An antibody against this site has to satisfy long, charged arginine and lysine side chains while also covering aromatic and aliphatic ones close by, on a surface made partly of helices and partly of loops. The target is a Ner winged helix-turn-helix DNA-binding domain-containing protein from Alphaproteobacteria, and the binder is an antibody Fv. Nothing here has been assayed: the structures and all effects on binding are a model's predictions.

Target sequence: MHMGMNSQKTLPTEPHERAVWVLGQLRLRGESYASISRKAGKSRFAARQAMYQPSAELERALADALEMPVHQLFPERFDGKGRRIHQERGAAA

Starting Fv: VH: EVKLQESGPSLVKPSQTLSLTCSVTGDSIKSNFWSWIRQFPGNRLEYMGFVSYEGNTYYNPSLKSRISITRDTSKNQYYLDLNSVTTEDTAVYYCANGDMDYWGQGTTVTVSS VL: DIELTQSPATLSVTPGNSVSISCRASQSLAEDPNEQDLFWYQQKSHESPRLLIKYASTLESGIPSRFSGSGSGTDFTLSINSVETEDLAVYFCQQFFSGLWTFGGGTKLEIK

This is the structural model for those sequences.
Amino acid sequence: MHMGMNSQKTLPTEPHERAVWVLGQLRLRGESYASISRKAGKSRFAARQAMYQPSAELERALADALEMPVHQLFPERFDGKGRRIHQERGAAA
Amino acid sequence: EVKLQESGPSLVKPSQTLSLTCSVTGDSIKSNFWSWIRQFPGNRLEYMGFVSYEGNTYYNPSLKSRISITRDTSKNQYYLDLNSVTTEDTAVYYCANGDMDYWGQGTTVTVSS
Amino acid sequence: DIELTQSPATLSVTPGNSVSISCRASQSLAEDPNEQDLFWYQQKSHESPRLLIKYASTLESGIPSRFSGSGSGTDFTLSINSVETEDLAVYFCQQFFSGLWTFGGGTKLEIK
């Protein structure tokens, strides 16, 4: 049982709270969701949408900008072996 | 300049599937995400969902059991299928790019016996 | 869910006068407090919506400067200075929150 201030740093688990936290980290580095999207050559909403819906390309771009592993930023999107979990797609061709 | 054009039937019977096509020129659908929006009589707009540049989809929860959005990157087209329609699905249907600064002209779909 | 409430539902104005249209969000859009993802569209009869204002206050390229947007948090305003007859339209706000796009109910601007 821990009683001290030795709690490990945790990412917010709620998607909205995580999106706000990530934006704060990006802005400390002179970036924004829009700037990450532009650098990836995508719609200016792409990086922010990746905070809510899986996007392998934009997840990596965000993780790289924050200098952290992608599976640490989005743990719910990877299995215990670090492989991306496929979500059910619509009727994609 | 990006242009979007909706196509499909203007009349669909209740319980059938509404199927629409959006044809895109001036941009590759692989480089953006692409949306469907509809407008009911009385002007109310409803965002329906998108397909992403990676082929991932998002659907408005109110439609999730009935909606499918797909694409054909070789034709530069994406599609809407809305199952089990009722008269309440009568609307003007629009396609739009990810920033929603380019919209199609819209196509009116009437659901009627 | 975020609900966007526009007011008034209908406005009637004499050309040359100015108007303001309100859009109120049921929750703060603080998810991204430094980028207000609130948009304004104009829709003329038998046309698709046309983007006027992005990010609450940024005028879209090619839009007349008599249009402006302001506000933050829960309260946003579209202003039209010196209304012209071609401004007859329905005006919509739209927001992006939690991966969802939602639209306001619209405000019909009528010209006297």
């Amino acid at each position: 049982m821990h009683m001290g201030m030795n709690s490990q740093k945790t990412l917010p688990t709620e998607p909205h709270e995580r999106a706000v936290w990530v934006l704060g980290q990006l802005r400390l580095r002179g970036e924004s969701y829009a700037s990450i999207s532009r650098k990836a050559g995508k719609s200016r909403f792409a990086a922010r949408q990746a905070m809510y819906q899986p996007s392998a390309e934009l997840e990596r771009a965000l993780a790289d900008a924050l200098e952290m592993p992608v599976h640490q930023l989005f743990p719910e999107r990877f299995d215990g072996k670090g492989r991306r979990i496929h979500q059910e797609r619509g009727a994609a061709a | 300049e990006v242009k979007l054009q909706e196509s499909g039937p203007s009349l669909v019977k209740p319980s059938q599937t509404l199927s629409l096509t959006c044809s895109v020129t001036g941009d590759s659908i692989k480089s953006n995400f692409w949306s469907w929006i509809r407008q009911f009589p009385g002007n109310r707009l409803e965002y329906m969902g998108f397909v992403s540049y990676e082929g991932n989809t998002y659907y408005n929860p109110s439609l999730k059991s009935r909606i499918s959005i797909t694409r054909d990157t070789s034709k530069n087209q994406y599609y809407l299928d809305l199952n089990s329609v009722t008269t309440e699905d009568t609307a003007v249907y629009y396609c739009a790019n990810g920033d929603m600064d380019y919209w199609g002209q819209g196509t009116t779909v009437t659901v009627s016996s | 869910d975020i609900e966007l409430t526009q007011s008034p539902a209908t406005l009637s104005v004499t050309p040359g006068n100015s108007v303001s249209i309100s859009c109120r969000a049921s929750q703060s859009l603080a998810e991204d407090p430094n980028e207000q993802d609130l948009f304004w569209y104009q829709q003329k009869s038998h046309e698709s919506p046309r983007l006027l204002i992005k990010y609450a206050s940024t005028l879209e390229s090619g839009i007349p400067s008599r249009f402006s947007g302001s506000g933050s948090g829960t309260d946003f305003t579209l202003s039209i200075n010196s209304v012209e007859t071609e401004d007859l339209a329905v005006y919509f706000c739209q927001q992006f929150f939690s991966g969802l796009w939602t639209f306001g109910g619209g405000t019909k601007l009528e010209i006297k």

Numbering is sequential along each chain and follows no antibody scheme. Antibody residues are marked VH or VL, and unmarked residues belong to the target. Each step mutates the best design so far, which we call the parent.

At the start, CDR-H2 lies along the target from Gln53 to Leu58, and VH Asp99 hydrogen-bonds to Ser43. VH Phe33, VL Phe39 and VL Trp101 gather around Phe45, while VL Glu31, VL Asp32 and VL Asp37 form salt bridges with Arg48.

The first step changes VH threonine 57 to serine and VL glycine 99 to arginine, giving a much poorer predicted binder. VH Thr57 only grazes Gln53 and Arg89, whereas the backbone of VL Gly99, in CDR-L3, hydrogen-bonds to Gln49. A large cation may be hard to accommodate where there was no side chain, but the variant cannot be placed reliably, and neither mutation is tested alone. We keep the starting design.

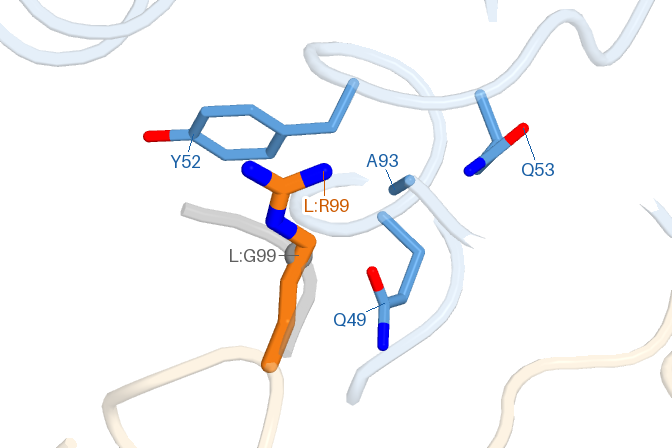
VL glycine 99 to arginine near Gln49, Tyr52 and Gln53, with the old residue in gray, the new one in orange and the target's residues in blue. Throughout, dashed lines are the polar contacts of just the one model drawn; some don't hold up in repeat predictions, and the text doesn't count them.

With VH phenylalanine 33 to tyrosine and VL serine 98 to proline, predicted binding is about the same. The CDR-H1 ring stays against Phe45 and trades Ser43 for Ala46. The proline keeps the serine's contact with Tyr52 and touches Arg48, but gives up the hydrogen bond to His16. Elsewhere, VH Asn32 gains hydrogen bonds to the backbone of Gly41 and Ser43, while VH Asp99 loses its bond to Ser43. Gains and losses seem to cancel, and the parent stays.

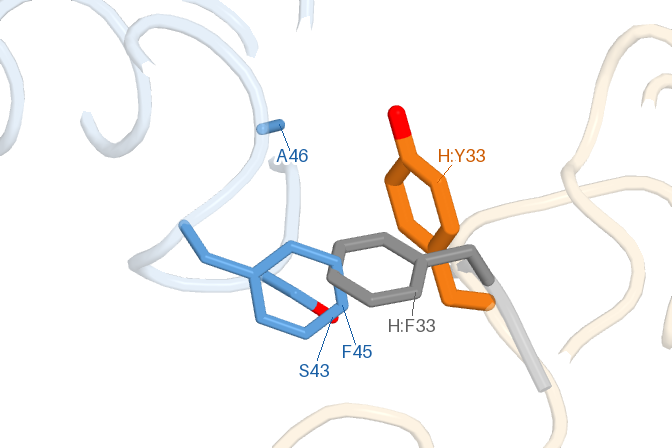
VH phenylalanine 33 to tyrosine, beside Ser43, Phe45 and Ala46.

Next come VL asparagine 34 to glutamine and VL aspartate 37 to serine, and the result is a better predicted binder. Both sit in CDR-L1. Where the asparagine simply rests against Arg27, the glutamine, longer by a methylene, also hydrogen-bonds to it. The serine forfeits the aspartate's salt bridge and hardly reaches Arg48. Meanwhile CDR-H3 engages more closely, with the backbones of VH Gly98 and VH Asp99 bonding to Ser43 and Arg44 respectively, although VH Glu54 loses its bond to Ser55 and VL Glu31 its bond to Tyr52.

The extra reach toward Arg27 is a plausible explanation, but the gain belongs to the pair, and both are carried forward. In this new parent, VL Asp32 and VL Glu35 form salt bridges with Arg27, and VH Asp99 forms one with Arg44.

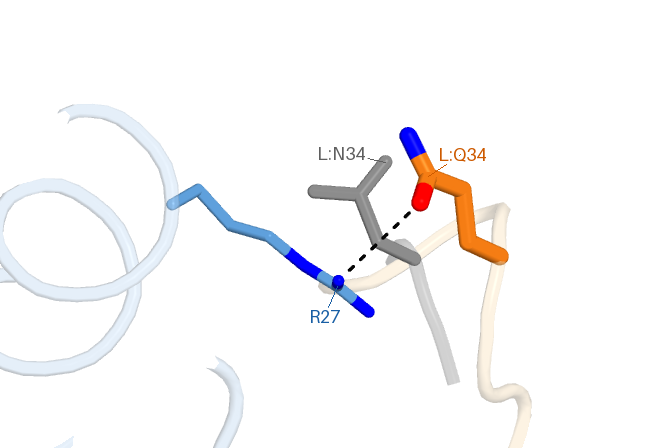
VL asparagine 34 to glutamine at Arg27, with the old binder laid onto the new pose.

The fourth step combines VH phenylalanine 50 to serine, VH tyrosine 58 to leucine, VL serine 98 to phenylalanine and VL tryptophan 101 to asparagine. This is a far poorer predicted binder, and we set it aside. In CDR-H2, VH Ser50 replaces a ring contact at Gln49 with hydrogen bonds to Gln53, and VH Leu58 touches Gln53 as the tyrosine does. VL Phe98 leans on His16 instead of Tyr52. VL Asn101 has no lasting contact where the tryptophan meets Phe45, and CDR-H3 loses its hydrogen bonds to Ser43. The new polar contacts probably cannot repay those losses around Ser43 and Phe45.

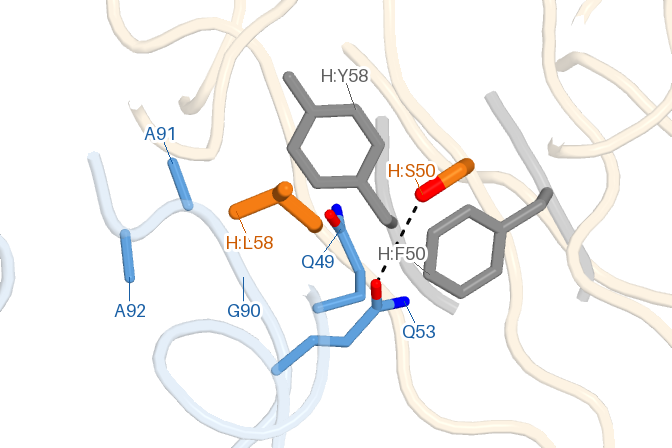
VH tyrosine 58 to leucine and VH phenylalanine 50 to serine, with Gln49 and Gln53.

Changing VH phenylalanine 50 to tyrosine, VH glycine 98 to leucine, VL tyrosine 55 to methionine and VL serine 98 to leucine makes a poorer predicted binder. Much of this looks harmless locally: VH Tyr50 adds a hydrogen bond to Gln49, VL Met55 in CDR-L2 still lies against Arg44, and VL Leu98 touches His16 as well as Tyr52. VH Leu98, however, loses the glycine's backbone bond to Ser43 and only brushes the target. CDR-H3 may need glycine's small size or flexibility here, though CDR-L1 also loses contacts at Arg27 and Ser32. The parent is unchanged.

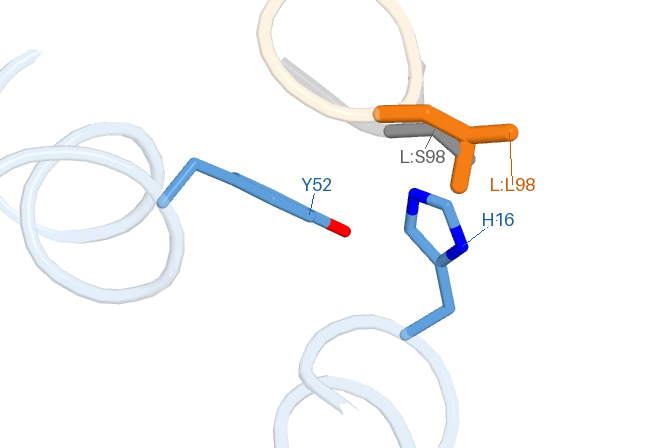
VL serine 98 to leucine, shown with His16 and Tyr52.

Step six takes VH tyrosine 53 to serine, VL aspartate 32 to tyrosine, VL glutamine 34 to glutamate and VL glutamate 35 to histidine. The variant is a much poorer predicted binder and is dropped. With no trustworthy pose, we can only reason from the parent. There, VH Tyr53 lies against Lys42 and Leu58 and hydrogen-bonds to Ser55, a span that serine is unlikely to cover. The VL mutations remove both acids paired with Arg27, including the one that bonds to Ser32, and a new glutamate at VL 34 need not share their geometry.

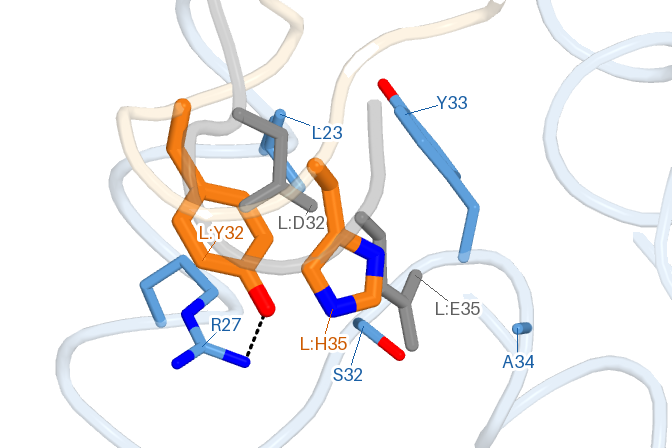
VL aspartate 32 to tyrosine and VL glutamate 35 to histidine, near Leu23, Arg27 and Ser32.

VH phenylalanine 33 to tyrosine returns alongside VH glutamate 54 to asparagine, VL glycine 99 to asparagine and VL tryptophan 101 to proline, producing a far poorer predicted binder. Its placement is uncertain, and we keep the parent. VH Glu54 sits near the like-charged Glu57, so a neutral replacement might look attractive, but its carboxylate also hydrogen-bonds to the backbone of Ala56 and Glu57. A shorter amide may miss those bonds. Losing the indole at Phe45, or constraining CDR-L3 by replacing a glycine and adding a proline, could equally be responsible.

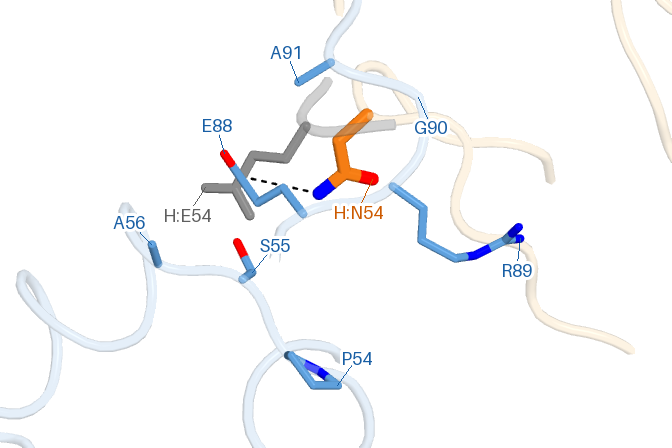
VH glutamate 54 to asparagine, next to Pro54, Ser55 and Ala56.

The eighth step brings VH phenylalanine 33 to leucine, VL aspartate 32 to leucine, VL glutamate 35 to glutamine and VL phenylalanine 96 to leucine. It yields a much poorer predicted binder, with no dependable pose, and is not kept. Both salt bridges to Arg27 lose their negative charge, which even the similarly shaped glutamine cannot supply. The mutations also take away two rings beside Phe45, of which VL Phe96 additionally covers Arg48 and Gln49. Either kind of loss could matter.

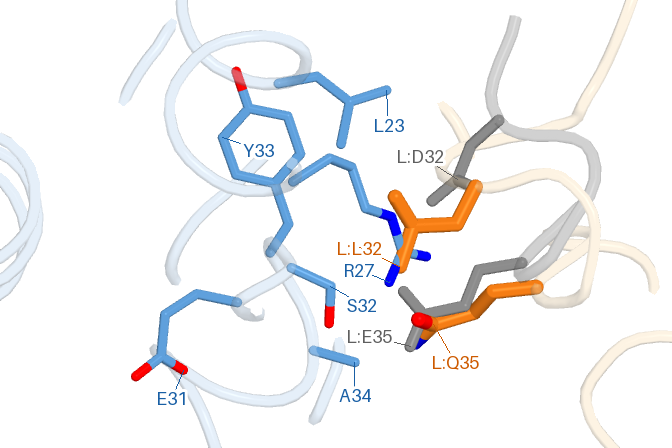
VL aspartate 32 to leucine and VL glutamate 35 to glutamine near Leu23, Arg27 and Ser32, with the variant laid onto the parent's pose.

Mutating VH tyrosine 58 to glutamate, VL glutamine 34 to glutamate, VL phenylalanine 39 to tyrosine and VL serine 98 to alanine leaves a far poorer predicted binder, so the parent stands. One might expect VL Glu34 to pair with Arg27, yet it makes no persistent contact, perhaps because the loop is already crowded with acids. VH Glu58 only skims Gln53, which the tyrosine rests against. VL Tyr39 retains Phe45 but leaves Arg44, and VL Ala98 still touches Tyr52. The bond from VH Gly98 to Ser43 also disappears.

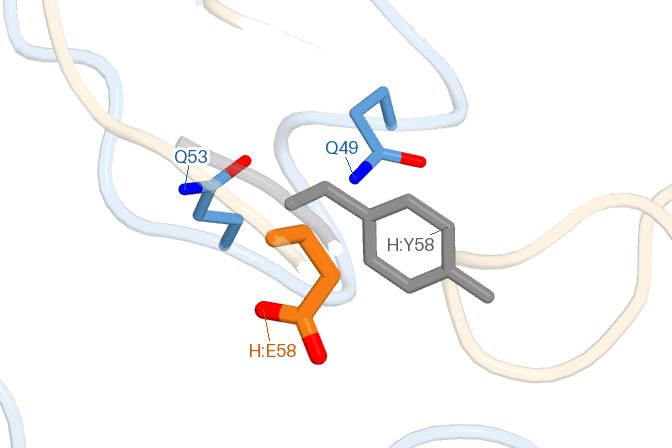
VH tyrosine 58 to glutamate, with Gln49 and Gln53.

In step ten we have VH asparagine 56 to aspartate, VL glutamine 34 back to asparagine, VL phenylalanine 96 to proline and VL phenylalanine 97 to leucine. Together they make a much poorer predicted binder. VH Asp56 exchanges a hydrogen bond to the backbone of Pro54 for a salt bridge with Arg89, and VL Asn34 falls away from Arg27. VL Pro96 keeps Phe45 but loses Arg48 and Gln49, while VL Leu97 shifts from His16 to Arg48. The new salt bridge apparently does not compensate, especially as the one between VH Asp99 and Arg44 is lost. None of these mutations is retained.

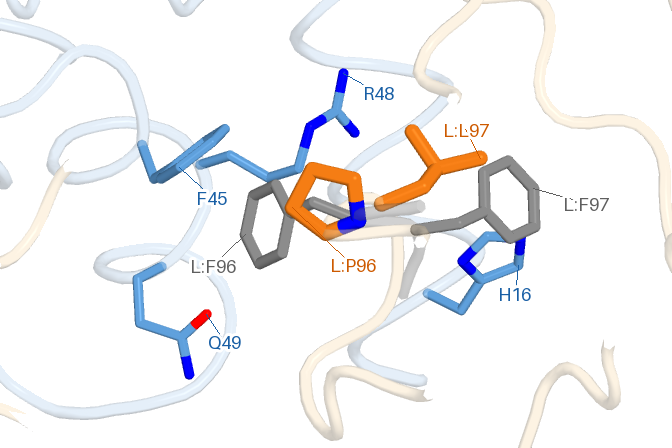
VL phenylalanine 96 to proline and VL phenylalanine 97 to leucine, among His16, Phe45, Arg48 and Gln49.

The next set is VL aspartate 32 to tyrosine, VL tyrosine 55 to arginine, VL phenylalanine 96 to leucine and VL phenylalanine 97 to histidine. It is a far poorer predicted binder than the parent, which remains in place. No reliable pose emerges, but the parent's contacts suggest electrostatic trouble: an acid is withdrawn from Arg27, and a cation replaces the ring lying on Arg44. The CDR-L3 mutations may also weaken coverage of His16, Phe45, Arg48 and Gln49.

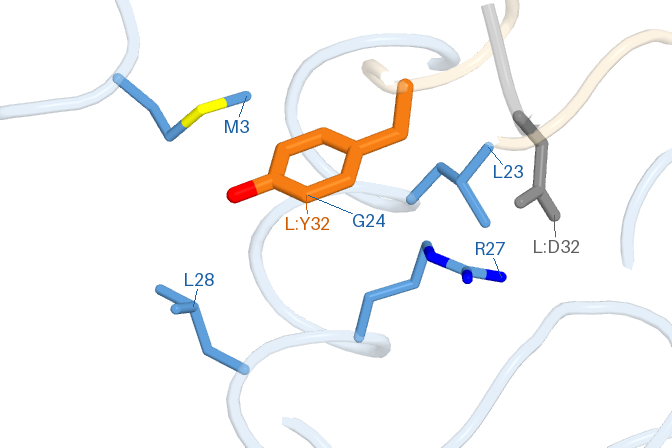
VL aspartate 32 to tyrosine, near Leu23, Gly24, Arg27 and Leu28.

VH glycine 98 to serine, VH aspartate 99 to tyrosine, VL lysine 54 to tryptophan and VL phenylalanine 96 to aspartate give a much poorer predicted binder. The variant cannot be positioned with confidence and is discarded. Replacing the framework residue VL Lys54 could relieve repulsion from Arg44. But the same step removes VH Asp99, which hydrogen-bonds to Ser43 and engages both the backbone and the charge of Arg44, a role tyrosine is poorly equipped to fill. Putting a carboxylate in place of the VL ring against Phe45 may add to the cost.

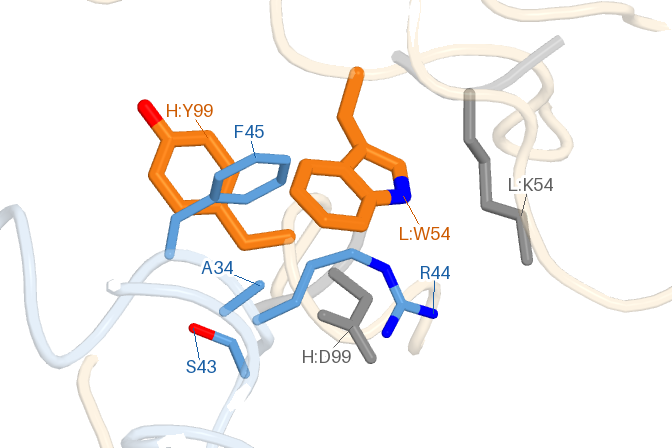
VH aspartate 99 to tyrosine and VL lysine 54 to tryptophan, around Ser43, Arg44 and Phe45.

Step thirteen changes VH phenylalanine 33 to histidine, VH tyrosine 53 to methionine, VH asparagine 56 to valine and VL glutamate 35 to aspartate. We get a far poorer predicted binder with no convincing pose, and stay with the parent. Valine lacks the amide that bonds to the backbone of Pro54, and methionine lacks the ring that meets Lys42 and Leu58. Histidine makes the contact with Phe45 more polar. The aspartate preserves charge but may be too short to serve both Arg27 and Ser32. These possibilities cannot be separated here.

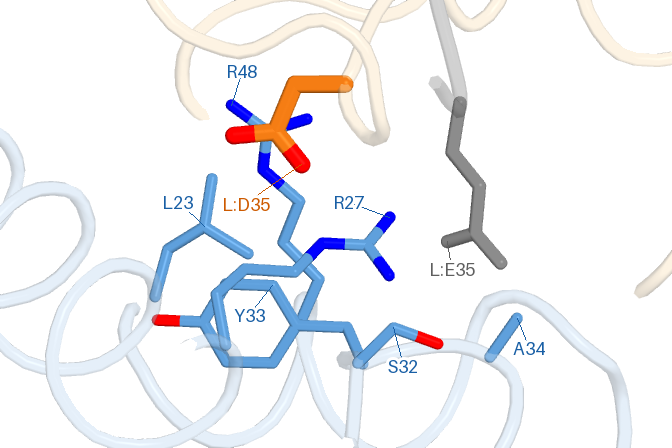
VL glutamate 35 to aspartate near Arg27, Ser32 and Ala34, with the variant superposed on the parent's pose.

Combining VH phenylalanine 33 to leucine, VH phenylalanine 50 to histidine, VH tyrosine 53 to phenylalanine and VL serine 98 to glutamine gives a better predicted binder. VL Gln98 keeps the contact with Tyr52 and reaches His16, both lying against it and hydrogen-bonding to it, as suits a long side chain with a polar tip. VH Phe53 gives up the hydrogen bond to Ser55 but retains Lys42 and Leu58 and adds Glu57, while VH Glu54 regains its own bond to Ser55.

The other two mutations reduce contact. VH Leu33 keeps Ser43 but leaves Phe45 and Ala46, and VH His50 scarcely meets Gln49, although VH Met100 now settles against Phe45. The gain may come from this redistribution, and no single mutation can claim it. All four pass into the new parent.

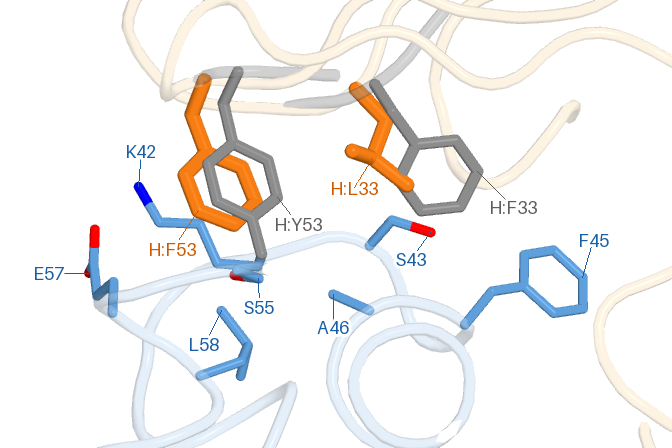
VH tyrosine 53 to phenylalanine and VH phenylalanine 33 to leucine, with Lys42, Ser43, Phe45, Ser55, Glu57 and Leu58.

From there, VH aspartate 99 to proline with VL phenylalanine 39 to isoleucine makes a much poorer predicted binder, and neither is adopted. Proline has neither the carboxylate nor the backbone NH that the aspartate offers to Ser43 and Arg44. Isoleucine removes a flat ring from Arg44 and Phe45. Both probably undermine the same short stretch of target, though the variant's pose is too uncertain to show it.

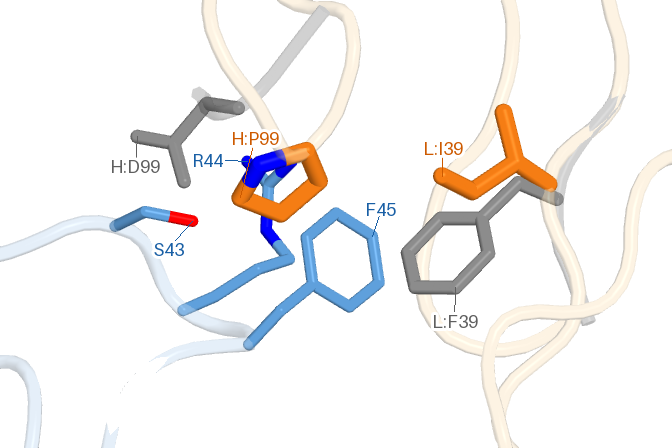
VH aspartate 99 to proline and VL phenylalanine 39 to isoleucine at Ser43, Arg44 and Phe45, with the variant laid onto the parent's pose.

The best design overall comes from step fourteen and carries VH Leu33, VH His50, VH Phe53, VL Gln34, VL Ser37 and VL Gln98. It is a far better predicted binder than the starting Fv, and its interface is modelled with confidence.

Final Fv: VH: EVKLQESGPSLVKPSQTLSLTCSVTGDSIKSNLWSWIRQFPGNRLEYMGHVSFEGNTYYNPSLKSRISITRDTSKNQYYLDLNSVTTEDTAVYYCANGDMDYWGQGTTVTVSS VL: DIELTQSPATLSVTPGNSVSISCRASQSLAEDPQEQSLFWYQQKSHESPRLLIKYASTLESGIPSRFSGSGSGTDFTLSINSVETEDLAVYFCQQFFQGLWTFGGGTKLEIK

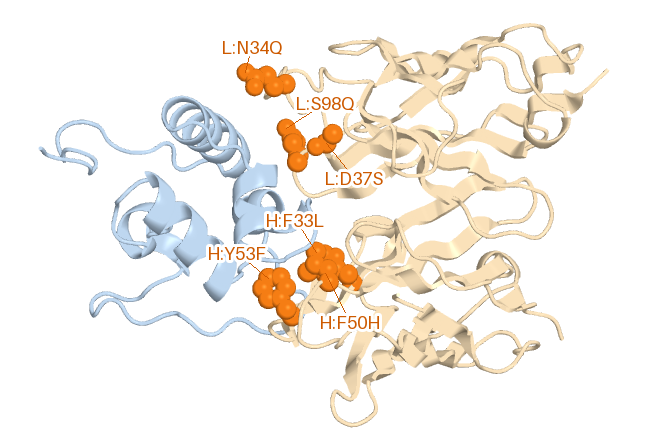
The whole final complex, with the target in pale blue, the binder in pale orange and side chains that differ from the start as orange spheres.

What this target wants has to be inferred from mutations made in groups. The predictions favor precisely placed acids: VH Asp99 at Ser43 and Arg44, with glycine beside it at VH 98, and VL Asp32 and VL Glu35 at Arg27, supported by a neutral glutamine at VL 34. VL Glu31 pairs with Arg48 in the best design, where the acid at VL 37 appears dispensable. They also favor aromatic rings at VL 39, VL 96 and VL 101 around Phe45, and a long polar side chain at VL 98 for His16 and Tyr52. In CDR-H2, the preferred designs keep a ring at VH 53 against Lys42 and Leu58, with VH Glu54 and VH Asn56 hydrogen-bonding to the target's backbone. VH 33 accepts tyrosine or leucine in some combinations. The predictions argue against stripping the acids from Arg27 or Arg44, shrinking the VL rings around Phe45, replacing the glycines at VH 98 and VL 99, or assuming that any extra acid near an arginine will help.